The target was UPF0292 protein AF_0905 from Archaeoglobus fulgidus: MEDYKPFFEAIDELKEKSENGWVVVVEGKKDVRSLRAIGVSGEIVVFTGYASTADTLKDRKVIILTDSDAKGMEIEKGLVEALKTYGKIPDVEIKRKIFSNVRKEISKVEEISAFYEKISGIEL

The starting antibody Fv, with heavy (H:) and light (L:) chains each numbered sequentially, was: VH: EVQLVQSGAEVKKPGSSVKVSCKASGYTFTDAHISWVRQAPGQGLEWMGRILPIYGTAYYAQKFQGRVTITADESTSTAYMELSSLRSEDTAVYYCAREGFYGKDYYFDYWGQGTLVTVSS VL: NFMLTQPHSVSESPGKTVTISCTRSSGSIDDNYVKWYQQRPGSAPTTVIYEDNQRPSGVPDRFSGSIDSSSNSASLTISGLKTEDEADYYCQSYDSSLSGWVFGGGTKLTVL

Here is the predicted structure of the unmutated complex.
């Protein structure tokens, strides 16, 4: 049996931080729907541009949750740099924890809810 | 309204260099990459390189590595492409383009008007 | 790094449908989204398809894009052809190994 415990723990951490005022940044609307389906209840912001997104988030605690692929890493790196100009250090580790043990099965945030349902047996 | 306005046409001799400017307006210059693309007469589009102004790192197509330098000046919202050691084969229209983000994807949503560079002896 | 191969030219009559192919030489066409650009003579290109099959605002719905993973290719389909569709068409995709872009060689569409 594949060990999905780290994946579920990372999802629980994401949900807890979201409930405690951390803002999650994603690439698109399908990502928002996926995260809502697994119970992420706090604010979710869709990336629109490096400086503009960072300006929106300059006074917030931020989790960057872009796709686990080359384009998603490019967005993450650029947004980290943009937030740096406001003295902010976003959380990039939750994304690593979510995808580290499941990257053979999924790489996109929009895929999380269907995958969660598949491996947990819980209908969302 | 987003605009990319490029510097004027140039005539150059082989072995020299050219530097084309691309002044952006109507959006936050540091929000998006700028790419450079050229097109020789009767030929297709050829990607040369790109820069993200807020990050400052440029990436180049292998064909142009060592001859092209792409820079950005945040204070003037202007990107630059410099091509050195010019040859007659470098005669082309040179475009800058903004890489706009739309949902999950980027595409070149705004282009400069093009700058004709003619290399002749 | 990979190449995108397009037919050099295609032609079709007004009112008919044309499909322009774009085949990726190595790696999977599914790795990165495909964009399609239209270029009329003397003008900069404009985008007609992004994200494989999405149209920018103002692009008619007779333009559509698709992916065929089995042939490692993308296609631009233009239905109800009009004489104004006569142009050069380029596919484009991101190359992660270059942190940059690859254009197809271009296809000249003639509307007869």
């Amino acid at each position: 049996m594949e060990d999905y415990k780290p994946f579920f723990e990372a999802i629980d951490e994401l949900k807890e931080k979201s409930e405690n005022g951390w803002v999650v940044v994603v690439e698109g609307k399908k990502d928002v729907r996926s995260l809502r389906a697994i119970g992420v209840s706090g604010e979710i912001v869709v990336f629109t541009g490096y400086a503009s997104t960072a300006d929106t988030l300059k006074d917030r605690k931020v989790i960057i949750l872009t796709d686990s692929d080359a384009k998603g890493m490019e967005i993450e790196k650029g947004l980290v740099e943009a937030l740096k100009t406001y003295g902010k250090i976003p959380d990039v580790e939750i994304k690593r924890k979510i995808f580290s043990n499941v990257r053979k099965e999924i790489s996109k945030v929009e895929e999380i809810s269907a995958f969660y349902e598949k491996i947990s047996g819980i209908e969302l | 309204e987003v605009q990319l306005v490029q510097s004027g046409a140039e005539v150059k001799k082989p072995g020299s260099s050219v530097k084309v400017s691309c002044k952006a307006s109507g959006y936050t210059f540091t929000d998006a990459h700028i790419s450079w693309v050229r097109q020789a007469p009767g030929q297709g589009l050829e990607w040369m390189g790109r820069i993200l102004p807020i990050y400052g790192t440029a990436y180049y197509a292998q064909k142009f590595q060592g001859r092209v330098t792409i820079t950005a000046d945040e204070s003037t919202s202007t990107a630059y492409m410099e091509l050195s050691s010019l040859r007659s084969e470098d005669t082309a229209v040179y475009y800058c383009a903004r890489e706009g983000f739309y949902g999950k994807d980027y595409y070149f949503d705004y282009w400069g008007q093009g700058t004709l560079v003619t290399v002749s002896s | 790094n990979f190449m995108l191969t397009q037919p050099h030219s295609v032609s079709e009559s007004p009112g008919k449908t044309v499909t322009i192919s774009c085949t990726r030489s190595s790696g999977s066409i599914d790795d990165n989204y495909v964009k399609w650009y239209q270029q009329r003579p003397g003008s900069a290109p404009t985008t007609v398809i992004y994200e494989d099959n999405q149209r920018p605002s103002g692009v008619p719905d007779r333009f559509s894009g698709s992916i065929d993973s089995s042939s490692n290719s993308a296609s631009l389909t233009i239905s109800g052809l009009k004489t104004e569709d006569e142009a050069d068409y380029y596919c484009q995709s991101y190359d992660s190994s270059l942190s940059g872009w690859v254009f197809g060689g271009g296809t000249k569409l003639t509307v007869l």

All structures and binding changes were computed predictions, not laboratory measurements.

H:K104->R was evaluated for its effect on binding, and the prediction was strongly unfavorable. This CDR-H3 lysine had rested against target E27 and formed salt bridges with target D31, D67 and E110. With arginine, the antibody could not be placed reliably. The charge was unchanged, so the acidic cluster may have suited a compact amino group better than a broad guanidinium. The starting sequence remained the working design.

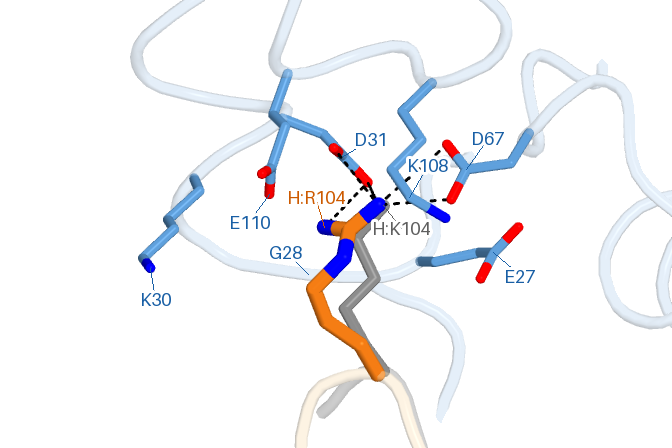
H:K104->R, with the old side chain gray, the new one orange, and target residues including E27, D31, D67 and E110 blue. Dashes in these pictures mark polar contacts in a single prediction; a bond that most other predictions lack is treated as absent in the text.

H:I54->Y was predicted to render the binder far less potent at binding the target. The CDR-H2 isoleucine had nestled against target Y50, A51 and A82, whereas the mutant gave no trustworthy complex. A rigid aromatic ring perhaps could not fit there, and isoleucine stayed.

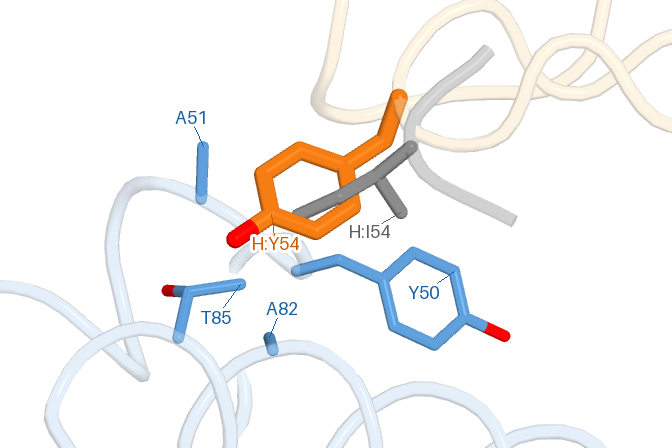
H:I54->Y beside target Y50, A51, A82 and T85.

The H:L52->I mutant was modelled to bind far more tightly and became the working design. Leucine had touched target Y50, while isoleucine lay against target E74. Meanwhile, H:H33 gained packing and a hydrogen bond with target Y50, and H:I54 reached target G78. Moving the side chain's branch closer to the backbone seems to have helped its neighbors settle onto the target.

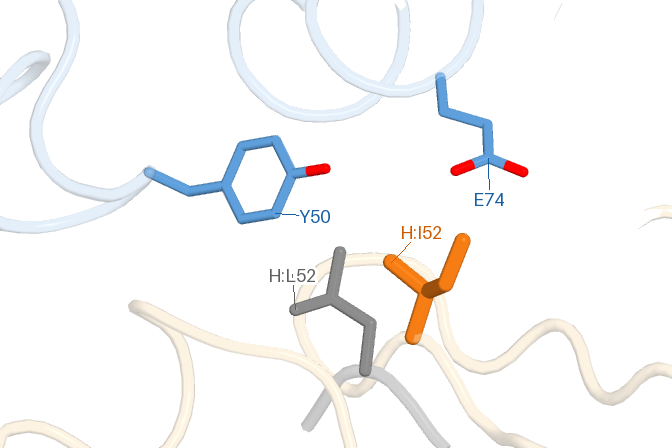
H:L52->I with target Y50 and E74.

From what the model said, H:K104->M likely diminished binding greatly, and it was dropped. Lysine had supplied its salt bridges and a backbone hydrogen bond to target K71, but methionine left no dependable binding arrangement. Methionine is similarly slender but uncharged, so together with the arginine mutant this suggested that both charge and shape mattered.

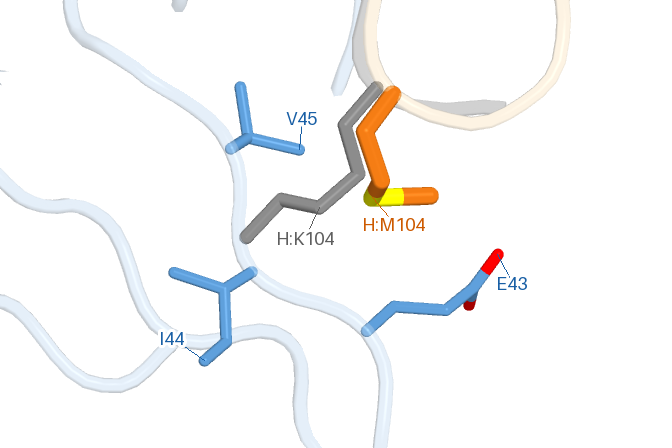
H:K104->M, with the old binder laid onto the new pose, near target E43, I44 and V45.

H:F101->Y was assessed, and the computed call was neutral. Phenylalanine had packed against target E27, F47 and I75. Tyrosine kept the latter pair, touched target T48 and hydrogen-bonded to the E27 backbone. However, H:Y106 lost contact with target K71, and L:Y94 lost its hydrogen bond to target E74. Gains and losses may have cancelled, and the working design was unchanged.

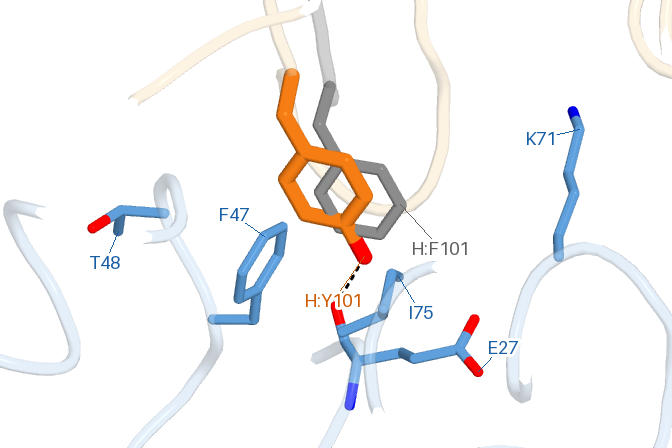
H:F101->Y among target E27, F47, T48 and I75.

H:Y106->I was expected to leave the binder less potent and was not kept. Both side chains leaned on target K71, so the contacts did not explain the decline. One possibility is that isoleucine covered less surface than an aromatic ring.

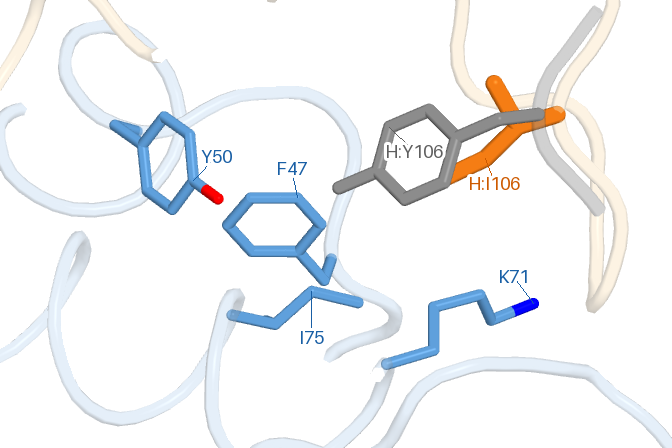
H:Y106->I near target F47, Y50, K71 and I75.

The H:Y106->W mutant bound more tightly in the prediction and was carried forward. Where tyrosine had touched target K71, tryptophan met target F47, Y50 and I75, and H:I52 also picked up contact with that Y50. The larger indole ring plausibly spanned this hydrophobic patch better than tyrosine or isoleucine could.

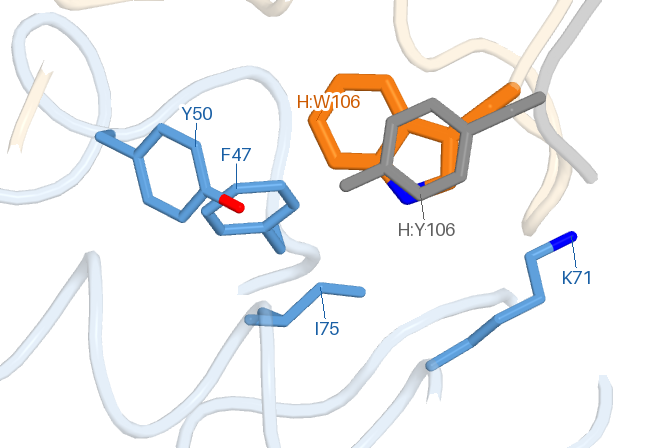
H:Y106->W near target F47, Y50, K71 and I75.

According to the model, H:D31->W/L:N32->S likely weakened binding severely. H:D31, in CDR-H1, had hydrogen-bonded to the backbone of target Y50, A51 and S52 and to the S52 side chain, whereas L:N32 had only grazed target K71. The mutant had no convincing placement and was discarded. Losing the aspartate's network was the likelier cause, though neither mutation was tested alone.

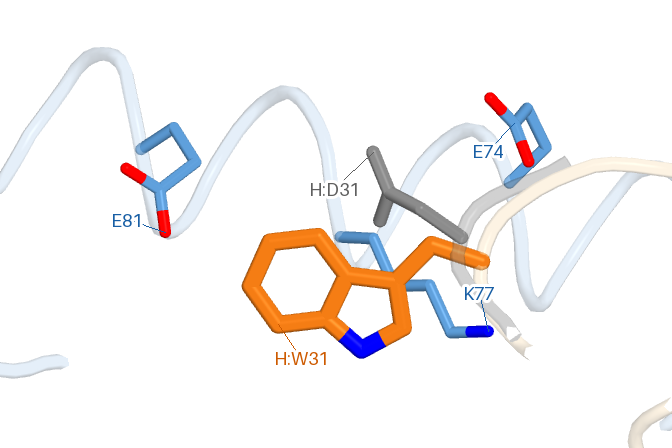
H:D31->W, with the old binder laid onto the new pose, near target E74, K77 and E81.

H:T57->E/L:N32->D was evaluated, and the predicted effect was favorable. Both original residues had scarcely reached the target. Now H:E57 formed a salt bridge with target K77 and L:D32 formed one with target K71, although H:D31 stopped packing against target A51. Pairing acids with nearby lysines probably helped, but their separate contributions were unknown. Both joined the working design.

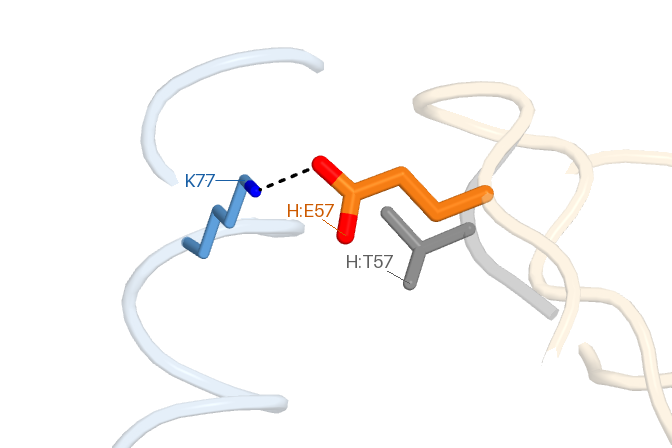
H:T57->E with target K77.

H:T28->K/H:I54->S was predicted to leave the binder about equally potent and was not adopted. H:K28 kept threonine's contact with target A51 and added a salt bridge to target D55. H:S54 still touched target Y50 and G78 and gained a hydrogen bond to the G78 backbone, but lost target A82. New polar contacts may have offset reduced hydrophobic packing.

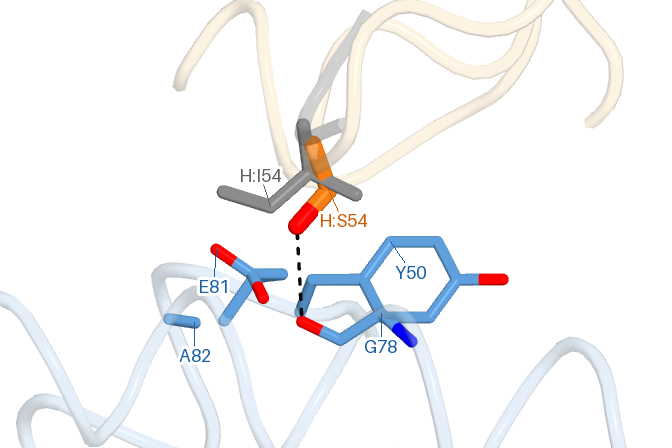
H:I54->S beside target Y50, G78, E81 and A82.

The H:Y55->H/H:F101->W mutant was computed to bind about as tightly as the working design, which stood. H:Y55 had lain across target K77, G78 and E81, while the smaller histidine reached only K77. H:W101 preserved phenylalanine's packing and added a hydrogen bond to the target E27 backbone. Elsewhere, H:T28 left target A51, and L:Y94 lost its hydrogen bond to target E74. Either both mutations mattered little or their effects balanced.

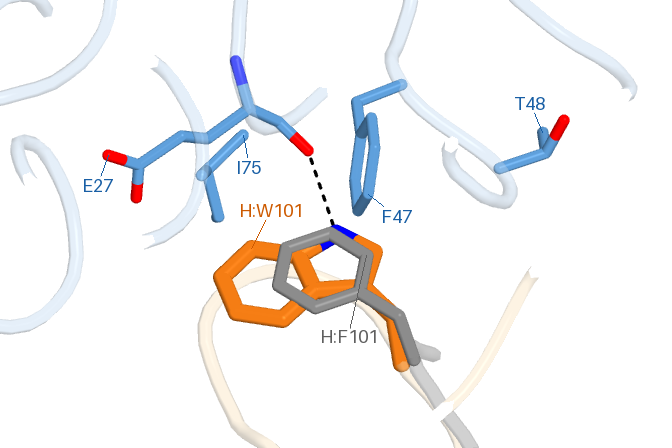
H:F101->W among target E27, F47, T48 and I75.

By the model's account, H:I54->M/H:F101->H likely had no net effect on binding, and it was set aside. Flexible methionine added target A51 and E81 to isoleucine's contacts, while histidine held target E27 and F47 but lost I75. H:K104 gained packing against target D31, and H:T28 left target A51. Broader coverage at one position may have compensated for less at the other.

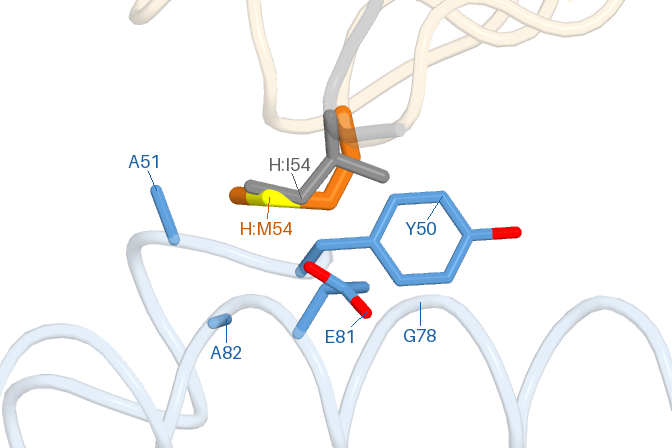
H:I54->M beside target Y50, A51, G78, E81 and A82.

H:A32->Y/H:F101->Y was assessed, and the computed call was slightly favorable, so both mutations were kept. H:A32 had only brushed target Y50, whereas tyrosine hydrogen-bonded to the target T48 backbone. H:Y101 exchanged packing on target E27 for a hydrogen bond to its backbone and retained target F47 and I75. H:T28 lost contact with target A51. The earlier neutral result for H:F101->Y hinted that H:Y32 contributed, but it came from a different working design.

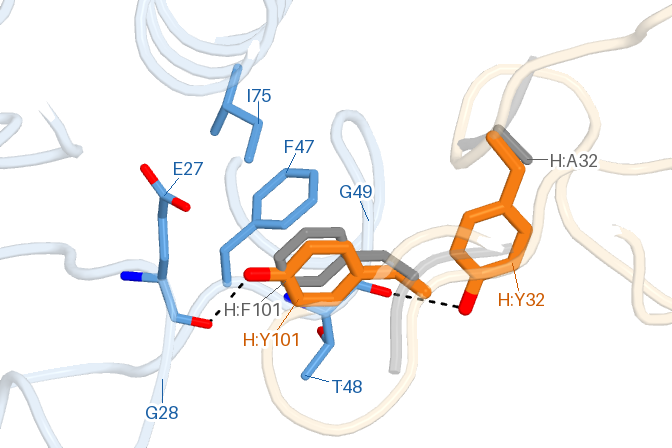
H:A32->Y/H:F101->Y with target residues including E27, F47, T48 and I75.

H:R50->G was expected to leave binding potency about the same, and arginine stayed. Its salt bridge with target E74 disappeared, and glycine made no lasting contact. The L:D32 bridge to target K71 and the L:Y94 hydrogen bond to target E74 also went. In return, H:Y32 packed against target T48, H:W106 reached target K71, and L:K35 no longer sat near that like charge. Added packing and reduced repulsion may have covered the losses.

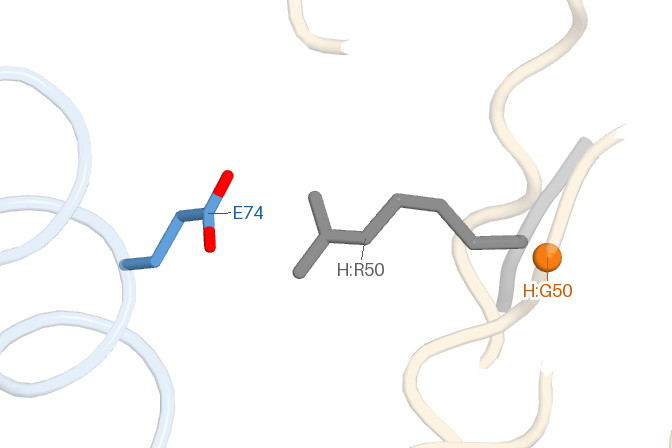
H:R50->G with target E74.

The H:D31->S mutant was predicted to bind less tightly and was not retained. Serine kept the backbone-to-backbone bond with target Y50 and the bonds to the target A51 and S52 backbones. It lost the other bond to the Y50 backbone, along with the S52 packing and side-chain bond. New contacts from H:T28 to target A51 and H:Y32 to target G49 did not make up the difference. A lone hydroxyl apparently could not replace the carboxylate.

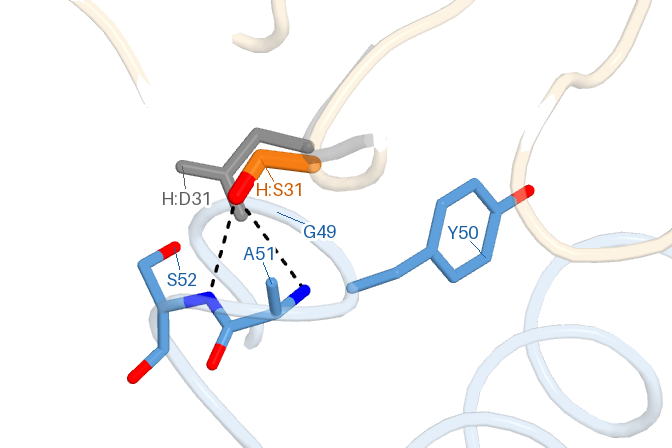
H:D31->S beside target G49, Y50, A51 and S52.

The best design carried H:A32->Y/H:L52->I/H:T57->E/H:F101->Y/H:Y106->W/L:N32->D and was predicted to bind far better than the start: VH: EVQLVQSGAEVKKPGSSVKVSCKASGYTFTDYHISWVRQAPGQGLEWMGRIIPIYGEAYYAQKFQGRVTITADESTSTAYMELSSLRSEDTAVYYCAREGYYGKDWYFDYWGQGTLVTVSS VL: NFMLTQPHSVSESPGKTVTISCTRSSGSIDDDYVKWYQQRPGSAPTTVIYEDNQRPSGVPDRFSGSIDSSSNSASLTISGLKTEDEADYYCQSYDSSLSGWVFGGGTKLTVL

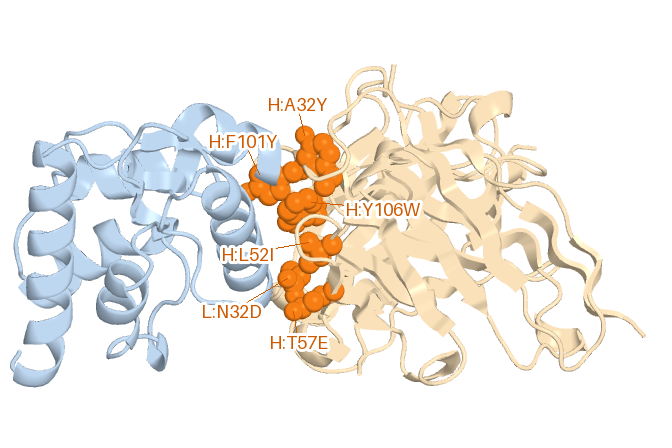
The whole final complex, with the target pale blue, the binder pale orange, and side chains that differ from the start as orange spheres.

Against this target, the predictions favored lysine at H:104 for the acidic cluster of target D31, D67 and E110, and aspartate at H:31 for the backbone at target Y50 to S52. They favored isoleucine at H:52 and tryptophan at H:106, which together with H:H33 covered the patch around target F47, Y50 and I75. Acids at H:57 and L:32, facing target K77 and K71, helped as a pair, and tyrosines at H:32 and H:101 that reached the target backbone together added a little.

There appeared to be more freedom at H:50 and among ring-bearing residues at H:101, and also at H:28, H:54 and H:55, though their tolerated changes came only in pairs. The predictions argued against arginine or methionine at H:104, tyrosine at H:54, isoleucine at H:106, and serine or probably tryptophan at H:31.